# Shaping a minibinder against a hemerythrin-like domain

The target is a hemerythrin-like domain-containing protein from Penicillium. Its binding site is largely helical, with an adjoining loop, and is rich in nonpolar side chains. The binder has 88 residues and three helices.

Target sequence: MNRITHTISADHRDLAQCYHRIIDATDENGQTCHQNQFTWQLARHLVGEEVVLFPAMEKYIRDDPVIDEEQQDFHPHPHQQIKEKLEIFQDLHCSDPRFVPTITDLMDDLAVHIHTEETLDLVKLESAITAEESDRLARSFCRTKWFAPTRAHPSMPDRPPYATAAALITAPLDRLKDLFCWWPDPDLYLGPEQEE

Starting binder: GPFDKLKKLFSKIFKAVDKYVSEDISEEERDKTFDEYLKLMKELDEALEKLKKAGLLNNENKEEFLKMYKEVIDEYKKLMDKIKRLAQ

Computed backbone of the complex, before any changes:
């Protein structure tokens, strides 16, 4: 039986590993490969949290007024900055002098988000739900990631049902964009992202 | 053409999501529409894998792929605009 805390934390460890692979890569192919992997993992992770985790926190956390303010703080604000920085990063070529500074700045924000989520928000959620409900949330999170967009879209709605619908039409488009990694022509990397 | 099935899948996916956000849709019908969407996404992933394995992503097919892609983008933009308006 899985727990939502374990599922979310495993993603966070994978993201940290991907970040280090970007930093440690010694050639452009490695940098680009790990850049794409990081973008894919983080974009899907953030949508899974917005569609599954945050609504669950709103539903099950019934603490004093401090929780109400933290609900507001943890729901939209942390992800927006991260999504904006990922949008910039996902389109940078690894030879761009902004490549490392951008991902490093993003990770500083992400690390704060991860720390608060793992040490406060997830602890509160897990204490408010049964093991069976935690397993259900973990399964739902993994299912949502299966169809989540694989690139950052900061202008997309972030609350159900509109967040869900926006994710549903964006995920297949991102799948099509991901084919550009298999096409040797640089012109395809400049596709629909510039016309958004 | 090699991308016709792919284009059809995108149109079906967008139509399903358009139904998903319908103002008068019942929760039961919304769930049914979501299940349909998941089935279409599985078909899309399979179609994309076949295109990669068949070597159809090449310079000979580039113009046709870009034409299909632009059509998909146009449909996507219209539906995203609708979703954003509903979210306001």
């Amino acid at each position: 039986m899985n727990r939502i805390t374990h599922t979310i934390s495993a993603d966070h460890r994978d993201l940290a590993q991907c970040y280090h692979r970007i930093i440690d890569a010694t050639d452009e192919n490695g940098q680009t490969c790990h850049q794409n992997q990081f973008t894919w993992q983080l974009a899907r992770h953030l949508v899974g949290e917005e569609v599954v985790l945050f609504p669950a926190m709103e539903k099950y956390i019934r603490d004093d007024p401090v929780i109400d303010e933290e609900q507001q703080d943890f729901h939209p604000h942390p992800h927006q900055q991260i999504k904006e920085k990922l949008e910039i990063f996902q389109d940078l070529h690894c030879s761009d002098p902004r490549f490392v500074p951008t991902i490093t700045d993003l990770m500083d924000d992400l690390a704060v988000h991860i720390h608060t989520e793992e040490t406060l928000d997830l602890v509160k959620l897990e204490s408010a739900i049964t093991a069976e409900e935690s397993d259900r949330l973990a399964r739902s999170f993994c299912r949502t990631k299966w169809f989540a967009p694989t690139r950052a879209h900061p202008s997309m709605p972030d609350r159900p049902p509109y967040a869900t619908a926006a994710a549903l039409i964006t995920a297949p488009l991102d799948r099509l964009k991901d084919l550009f990694c298999w096409w040797p022509d640089p012109d395809l990397y400049l596709g629909p992202e510039q016309e958004e | 053409g090699p991308f016709d099935k792919l284009k059809k899948l995108f149109s079906k996916i967008f139509k399903a999501v358009d139904k998903y956000v319908s103002e008068d849709i019942s929760e039961e019908e919304r769930d049914k529409t979501f299940d349909e969407y998941l089935k279409l996404m599985k078909e899309l992933d399979e179609a994309l894998e076949k295109l990669k394995k068949a070597g159809l992503l090449n310079n000979e097919n580039k113009e046709e792929f870009l034409k299909m892609y632009k059509e998909v983008i146009d449909e996507y933009k219209k539906l995203m605009d609708k979703i954003k308006r509903l979210a306001q």

All structures and effects here are model predictions, untested by experiment. Residues numbered above 88 belong to the target; all others mentioned are the binder's. Each candidate is built from, and compared with, the running best.

## 1. Tyr37Phe

Tyr37, in helix 2, rests against target Phe147 and Leu168 and hydrogen-bonds to the Leu168 backbone. The swap is predicted to be neutral and is not kept. Phenylalanine loses the bond but retains the packing, suggesting that the ring matters more than its hydroxyl.

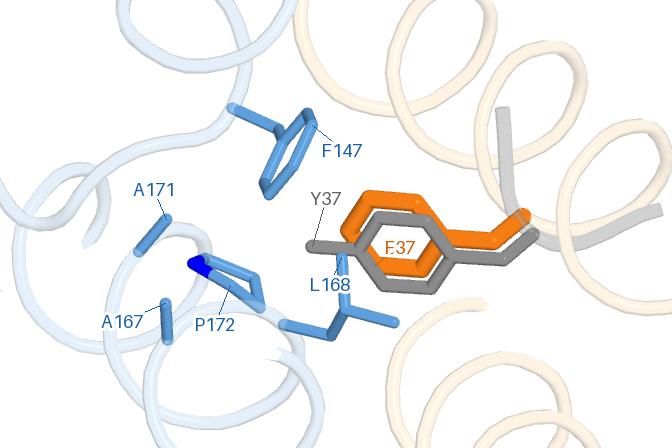
Tyr37Phe near target Phe147 and Leu168, with the old side chain gray, the new one orange and target residues blue. These views use one predicted model apiece and draw its polar contacts as dashes; the discussion ignores those that don't recur across predictions.

## 2. Met80Arg

In helix 3, Met80 touches target Ala166 and Ile169. With arginine, the candidate ranks about level, so methionine stays. Arg80 lies against Met156 instead, and Tyr76 loses its hydrogen bond to Thr170; gains and losses may cancel.

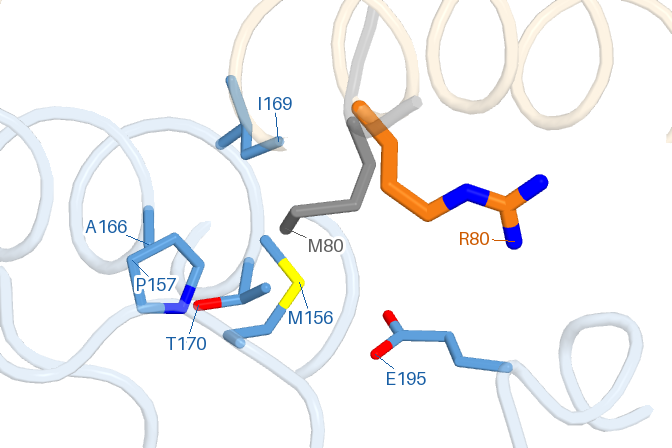
Met80Arg beside target Met156, Ala166, Ile169 and Thr170.

## 3. Lys77Arg

Lys77, also in helix 3, has no lasting contact with the target. Predicted binding is essentially unchanged, and the swap is dropped. Arginine preserves the charge and finds no partner either.

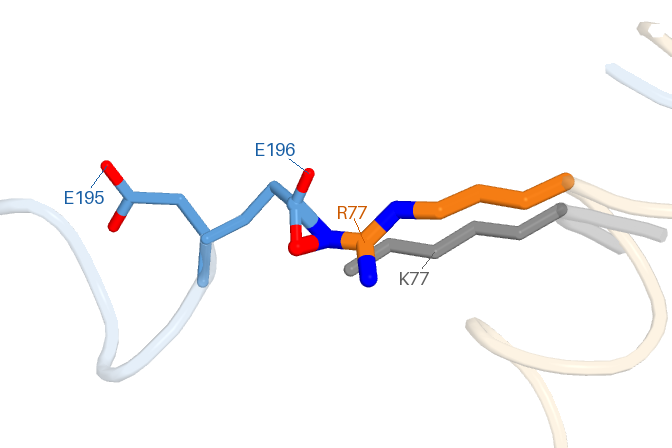
Lys77Arg with target Glu195 and Glu196.

## 4. Met80Leu

Leucine now replaces the methionine that meets target Ala166 and Ile169. The effect is predicted to be neutral, leaving the running best in place. Leu80 keeps Ile169 and trades Ala166 for Met156. This position appears to accept quite different side chains.

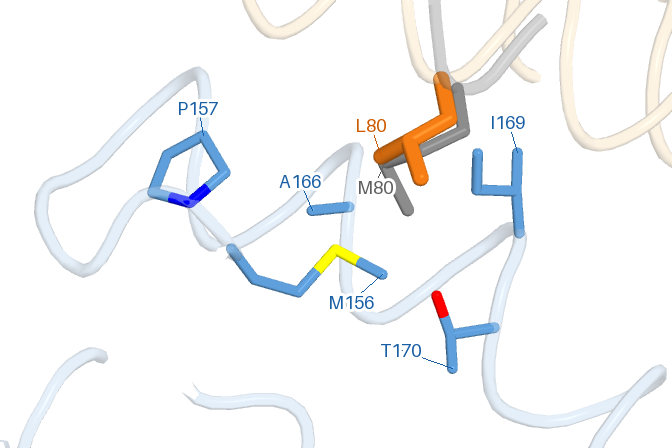
Met80Leu near target Met156, Ala166 and Ile169.

## 5. Leu66Trp

Leu66 in helix 3 leans on target Leu188. The tryptophan candidate ranks no higher or lower and is set aside. Its larger ring reaches Pro192 instead, apparently exchanging one peripheral contact for another.

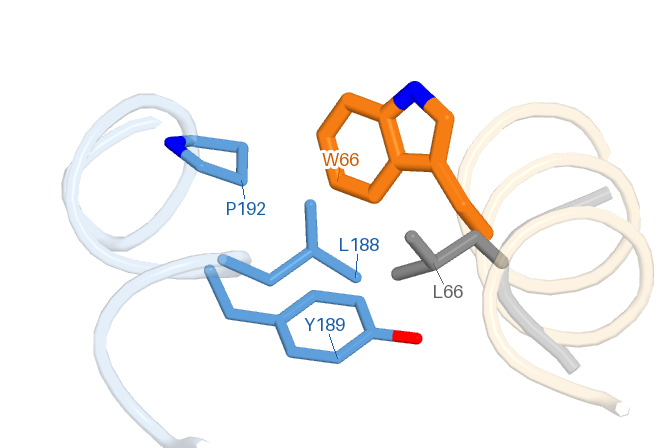
Leu66Trp with target Leu188, Tyr189 and Pro192.

## 6. Tyr69Phe

Tyr69, in helix 3, contacts target Leu176, Lys177, Phe180 and Pro192. Removing its hydroxyl is predicted to improve binding greatly, and this becomes the running best.

Phe69 sits mainly on Leu176. Nearby, Leu48 gains contact with Leu176, and Leu57 moves from Trp183 to Phe180. Burying a hydroxyl without a hydrogen-bond partner is costly, so a plain ring may let this nonpolar patch settle better.

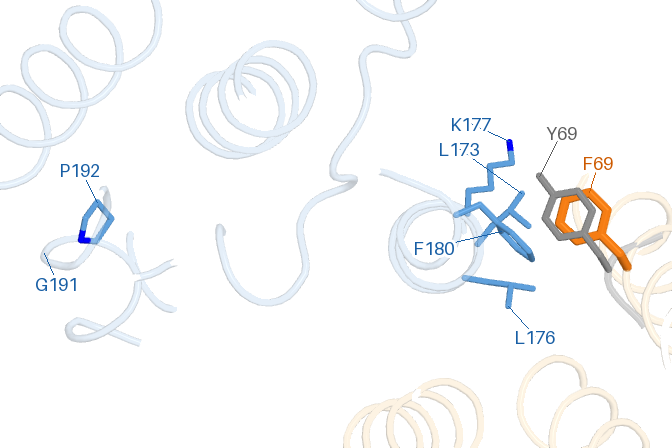
Tyr69Phe among target Leu176, Lys177, Phe180 and Pro192.

## 7. Leu51Lys

Leu51 lies in helix 2 and does not steadily engage the target. The swap is predicted to be neutral and is not retained. Lysine also stays clear, which probably explains why the added charge matters little.

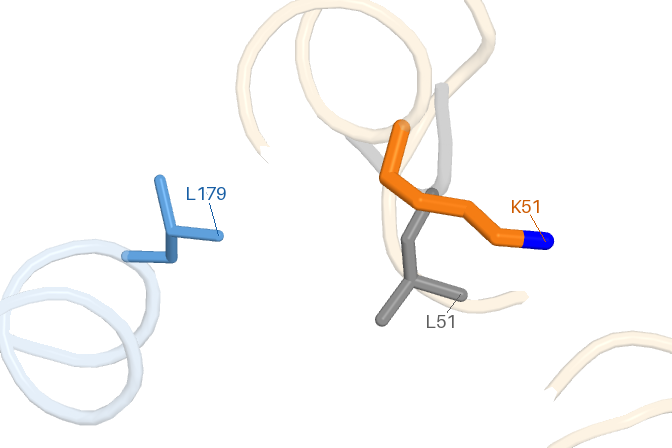
Leu51Lys with target Leu179.

## 8. Leu48Ile

Leu48, in helix 2, nestles against target Arg175, Leu176 and Leu179. Its isomer is predicted to be strongly deleterious, so leucine remains.

Ile48 holds only Leu179, and Leu57 slips from Phe180 back to Trp183. Isoleucine branches next to the backbone and probably cannot fill the same space: equal hydrophobicity does not guarantee equal fit.

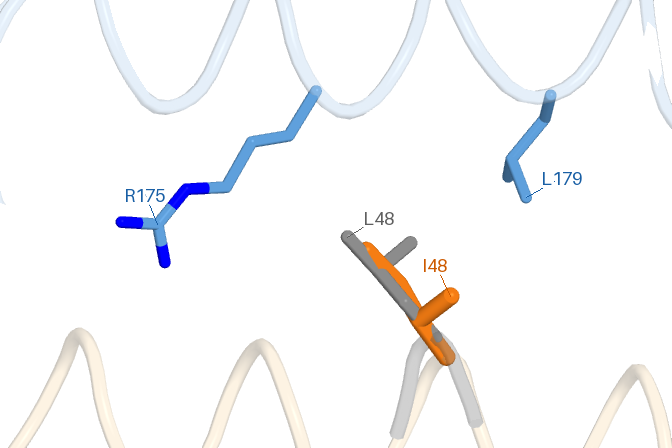
Leu48Ile near target Arg175 and Leu179, with the old binder laid onto the new pose.

## 9. Ile83Met

Late in helix 3, Ile83 touches target Tyr162, Ala165, Ala166 and Ile169. Methionine ranks about the same and is not adopted. It retains only Ala165, so the contacts do not explain the unchanged ranking.

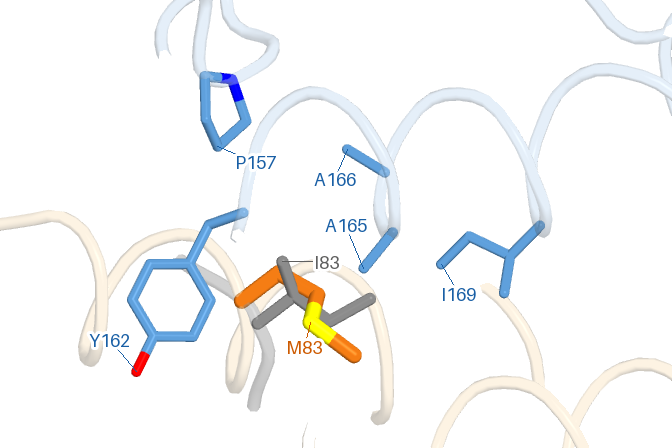
Ile83Met among target Tyr162, Ala165, Ala166 and Ile169.

## 10. Arg30Phe

Arg30, early in helix 2, has no stable target partner. The phenylalanine candidate ranks higher and takes over as the running best. Phe30 makes no steady contact either, while Tyr20 shifts from target Leu168 to Ala165. The benefit may be indirect, but the contacts leave it unexplained.

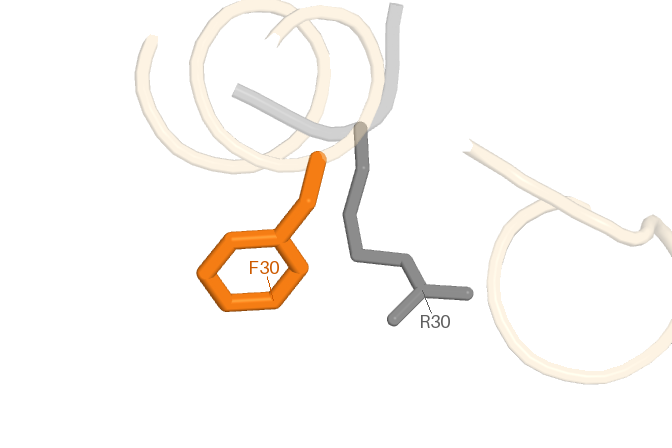
Arg30Phe, with no target residue close enough to be drawn.

## 11. Leu48Phe

Here an aromatic ring replaces the leucine lying against target Arg175, Leu176 and Leu179. The swap is predicted to be neutral, and the running best stands. Phe48 keeps those same partners. Like leucine and unlike isoleucine, it is unbranched at its first side-chain carbon, supporting the idea that shape governs this position.

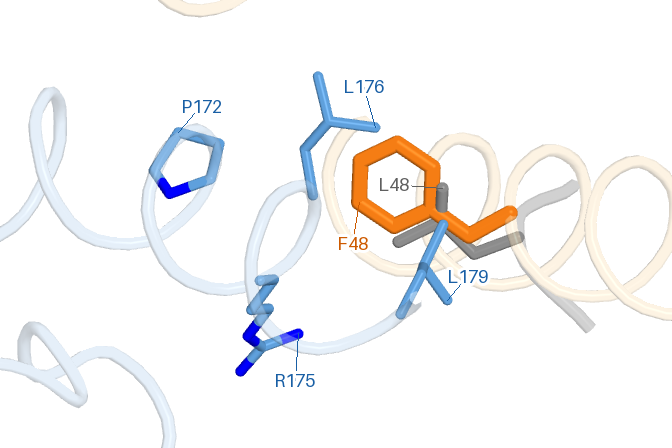
Leu48Phe against target Arg175, Leu176 and Leu179.

## 12. Ile25Thr, Glu29Asn, Leu48Phe and Met80Arg

Ile25, in a loop, and Glu29, in helix 2, lack steady target contacts. Leu48 meets Arg175, Leu176 and Leu179, while Met80 meets Ala166 and Ile169. Together the swaps are predicted to be beneficial, and all four enter the running best.

Thr25 now touches Pro161, Asn29 remains free, Phe48 keeps leucine's partners and Arg80 turns to Met156. Val21 also reaches Tyr162, and Phe30 reaches Thr164. Closer packing at this end of the site may help, but no single swap can be credited; those at 48 and 80 were neutral alone in earlier backgrounds.

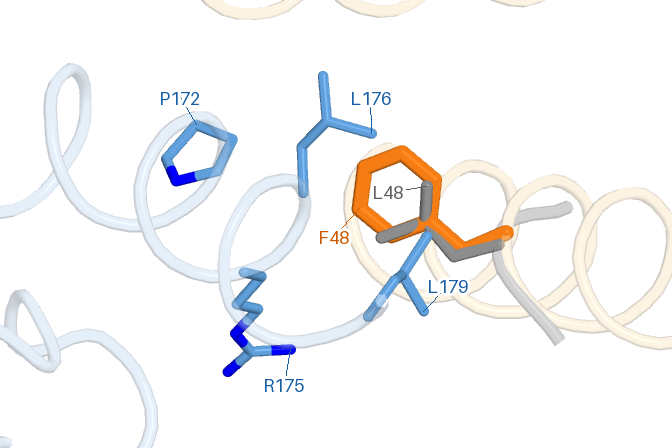
Leu48Phe in the combined candidate, with target Pro172, Arg175, Leu176 and Leu179.

## 13. Tyr76Leu

Tyr76, in helix 3, covers target Ile169, Thr170 and Leu173 and hydrogen-bonds to Thr170. Leucine is predicted to impair binding and is rejected.

Leu76 loses Thr170 entirely, and in helix 1 Phe10, Phe14 and Val17 each give up some packing. Since the hydrogen bond vanished without penalty in candidate 2, losing the ring's bulk may matter more.

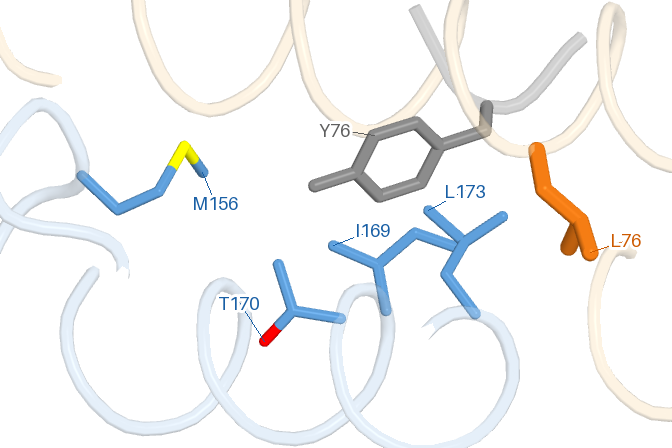
Tyr76Leu beside target Ile169, Thr170 and Leu173.

## 14. Ile83Val

This swap shortens the side chain touching target Tyr162, Ala165, Ala166 and Ile169. The ranking hardly moves, and isoleucine stays. Valine lets go of Ile169 alone. As with methionine, another nonpolar residue seems sufficient.

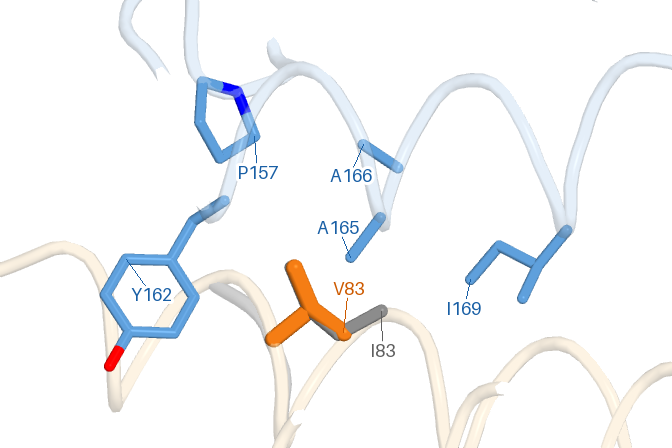
Ile83Val near target Tyr162, Ala165, Ala166 and Ile169.

## 15. Phe10Leu, Phe30Leu, Ile83Gln and Leu86Phe

Phe10, in helix 1, contacts target Pro172, Leu173 and Leu176, and Phe30 now rests on Phe147 and Thr164. Ile83 and Leu86, in helix 3, share Tyr162, with Ile83 also touching Ala165, Ala166 and Ile169. The candidate ranks far lower, and none of its swaps is kept.

The binder shifts on the target. Leu10 retains only Pro172, while Leu30, Gln83 and Phe86 have no steady partners. Shrinking aromatic residues and putting an amide on a nonpolar patch could both contribute, but the effects cannot be separated.

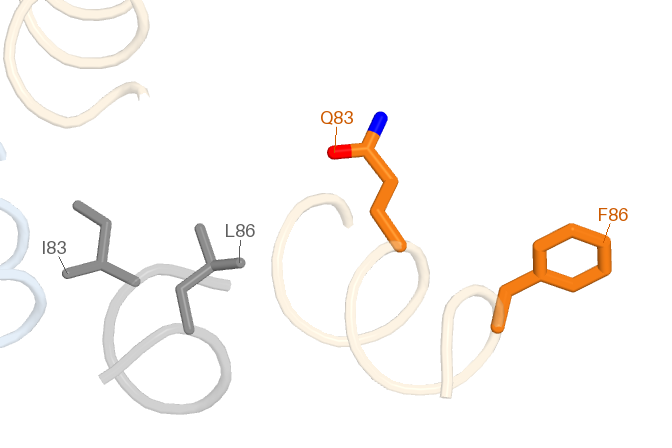
Ile83Gln and Leu86Phe, with the old binder laid onto the new pose and no target residue close enough to be drawn.

## What this target wants from a binder

The best design is candidate 12, which carries Ile25Thr, Glu29Asn, Arg30Phe, Leu48Phe, Tyr69Phe and Met80Arg. It ranks far higher than the start, and its interface is predicted with confidence.

Final binder: GPFDKLKKLFSKIFKAVDKYVSEDTSEENFDKTFDEYLKLMKELDEAFEKLKKAGLLNNENKEEFLKMFKEVIDEYKKLRDKIKRLAQ

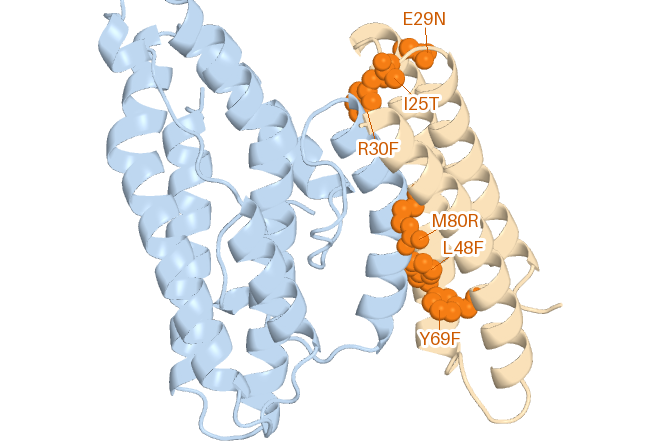
The final complex, with the target pale blue, the binder pale orange and side chains that differ from the start as orange spheres.

The predictions favor a broad nonpolar face. Binder Phe10, Ile13, Phe14 and Val17 cover the target from Ala165 to Leu176, while Phe30, Phe34, Leu38 and Met41 pack around Trp146 and Phe147. Asp31 and Asp45 form salt bridges with target Arg143 and Arg175, though neither was varied.

The clearest predicted preferences lie around target Leu176: phenylalanine over tyrosine at binder position 69, and leucine or phenylalanine at 48. Tyrosine is favored over leucine at 76, and phenylalanine over arginine at 30. Position 37 accepts tyrosine or phenylalanine, 83 accepts several nonpolar residues, and 51, 66, 77 and 80 tolerate the alternatives tried.

The predictions argue against isoleucine at 48, a hydroxyl at 69, trading the ring at 76 for leucine, and the combined swaps at 10, 30, 83 and 86 that strip away nonpolar packing.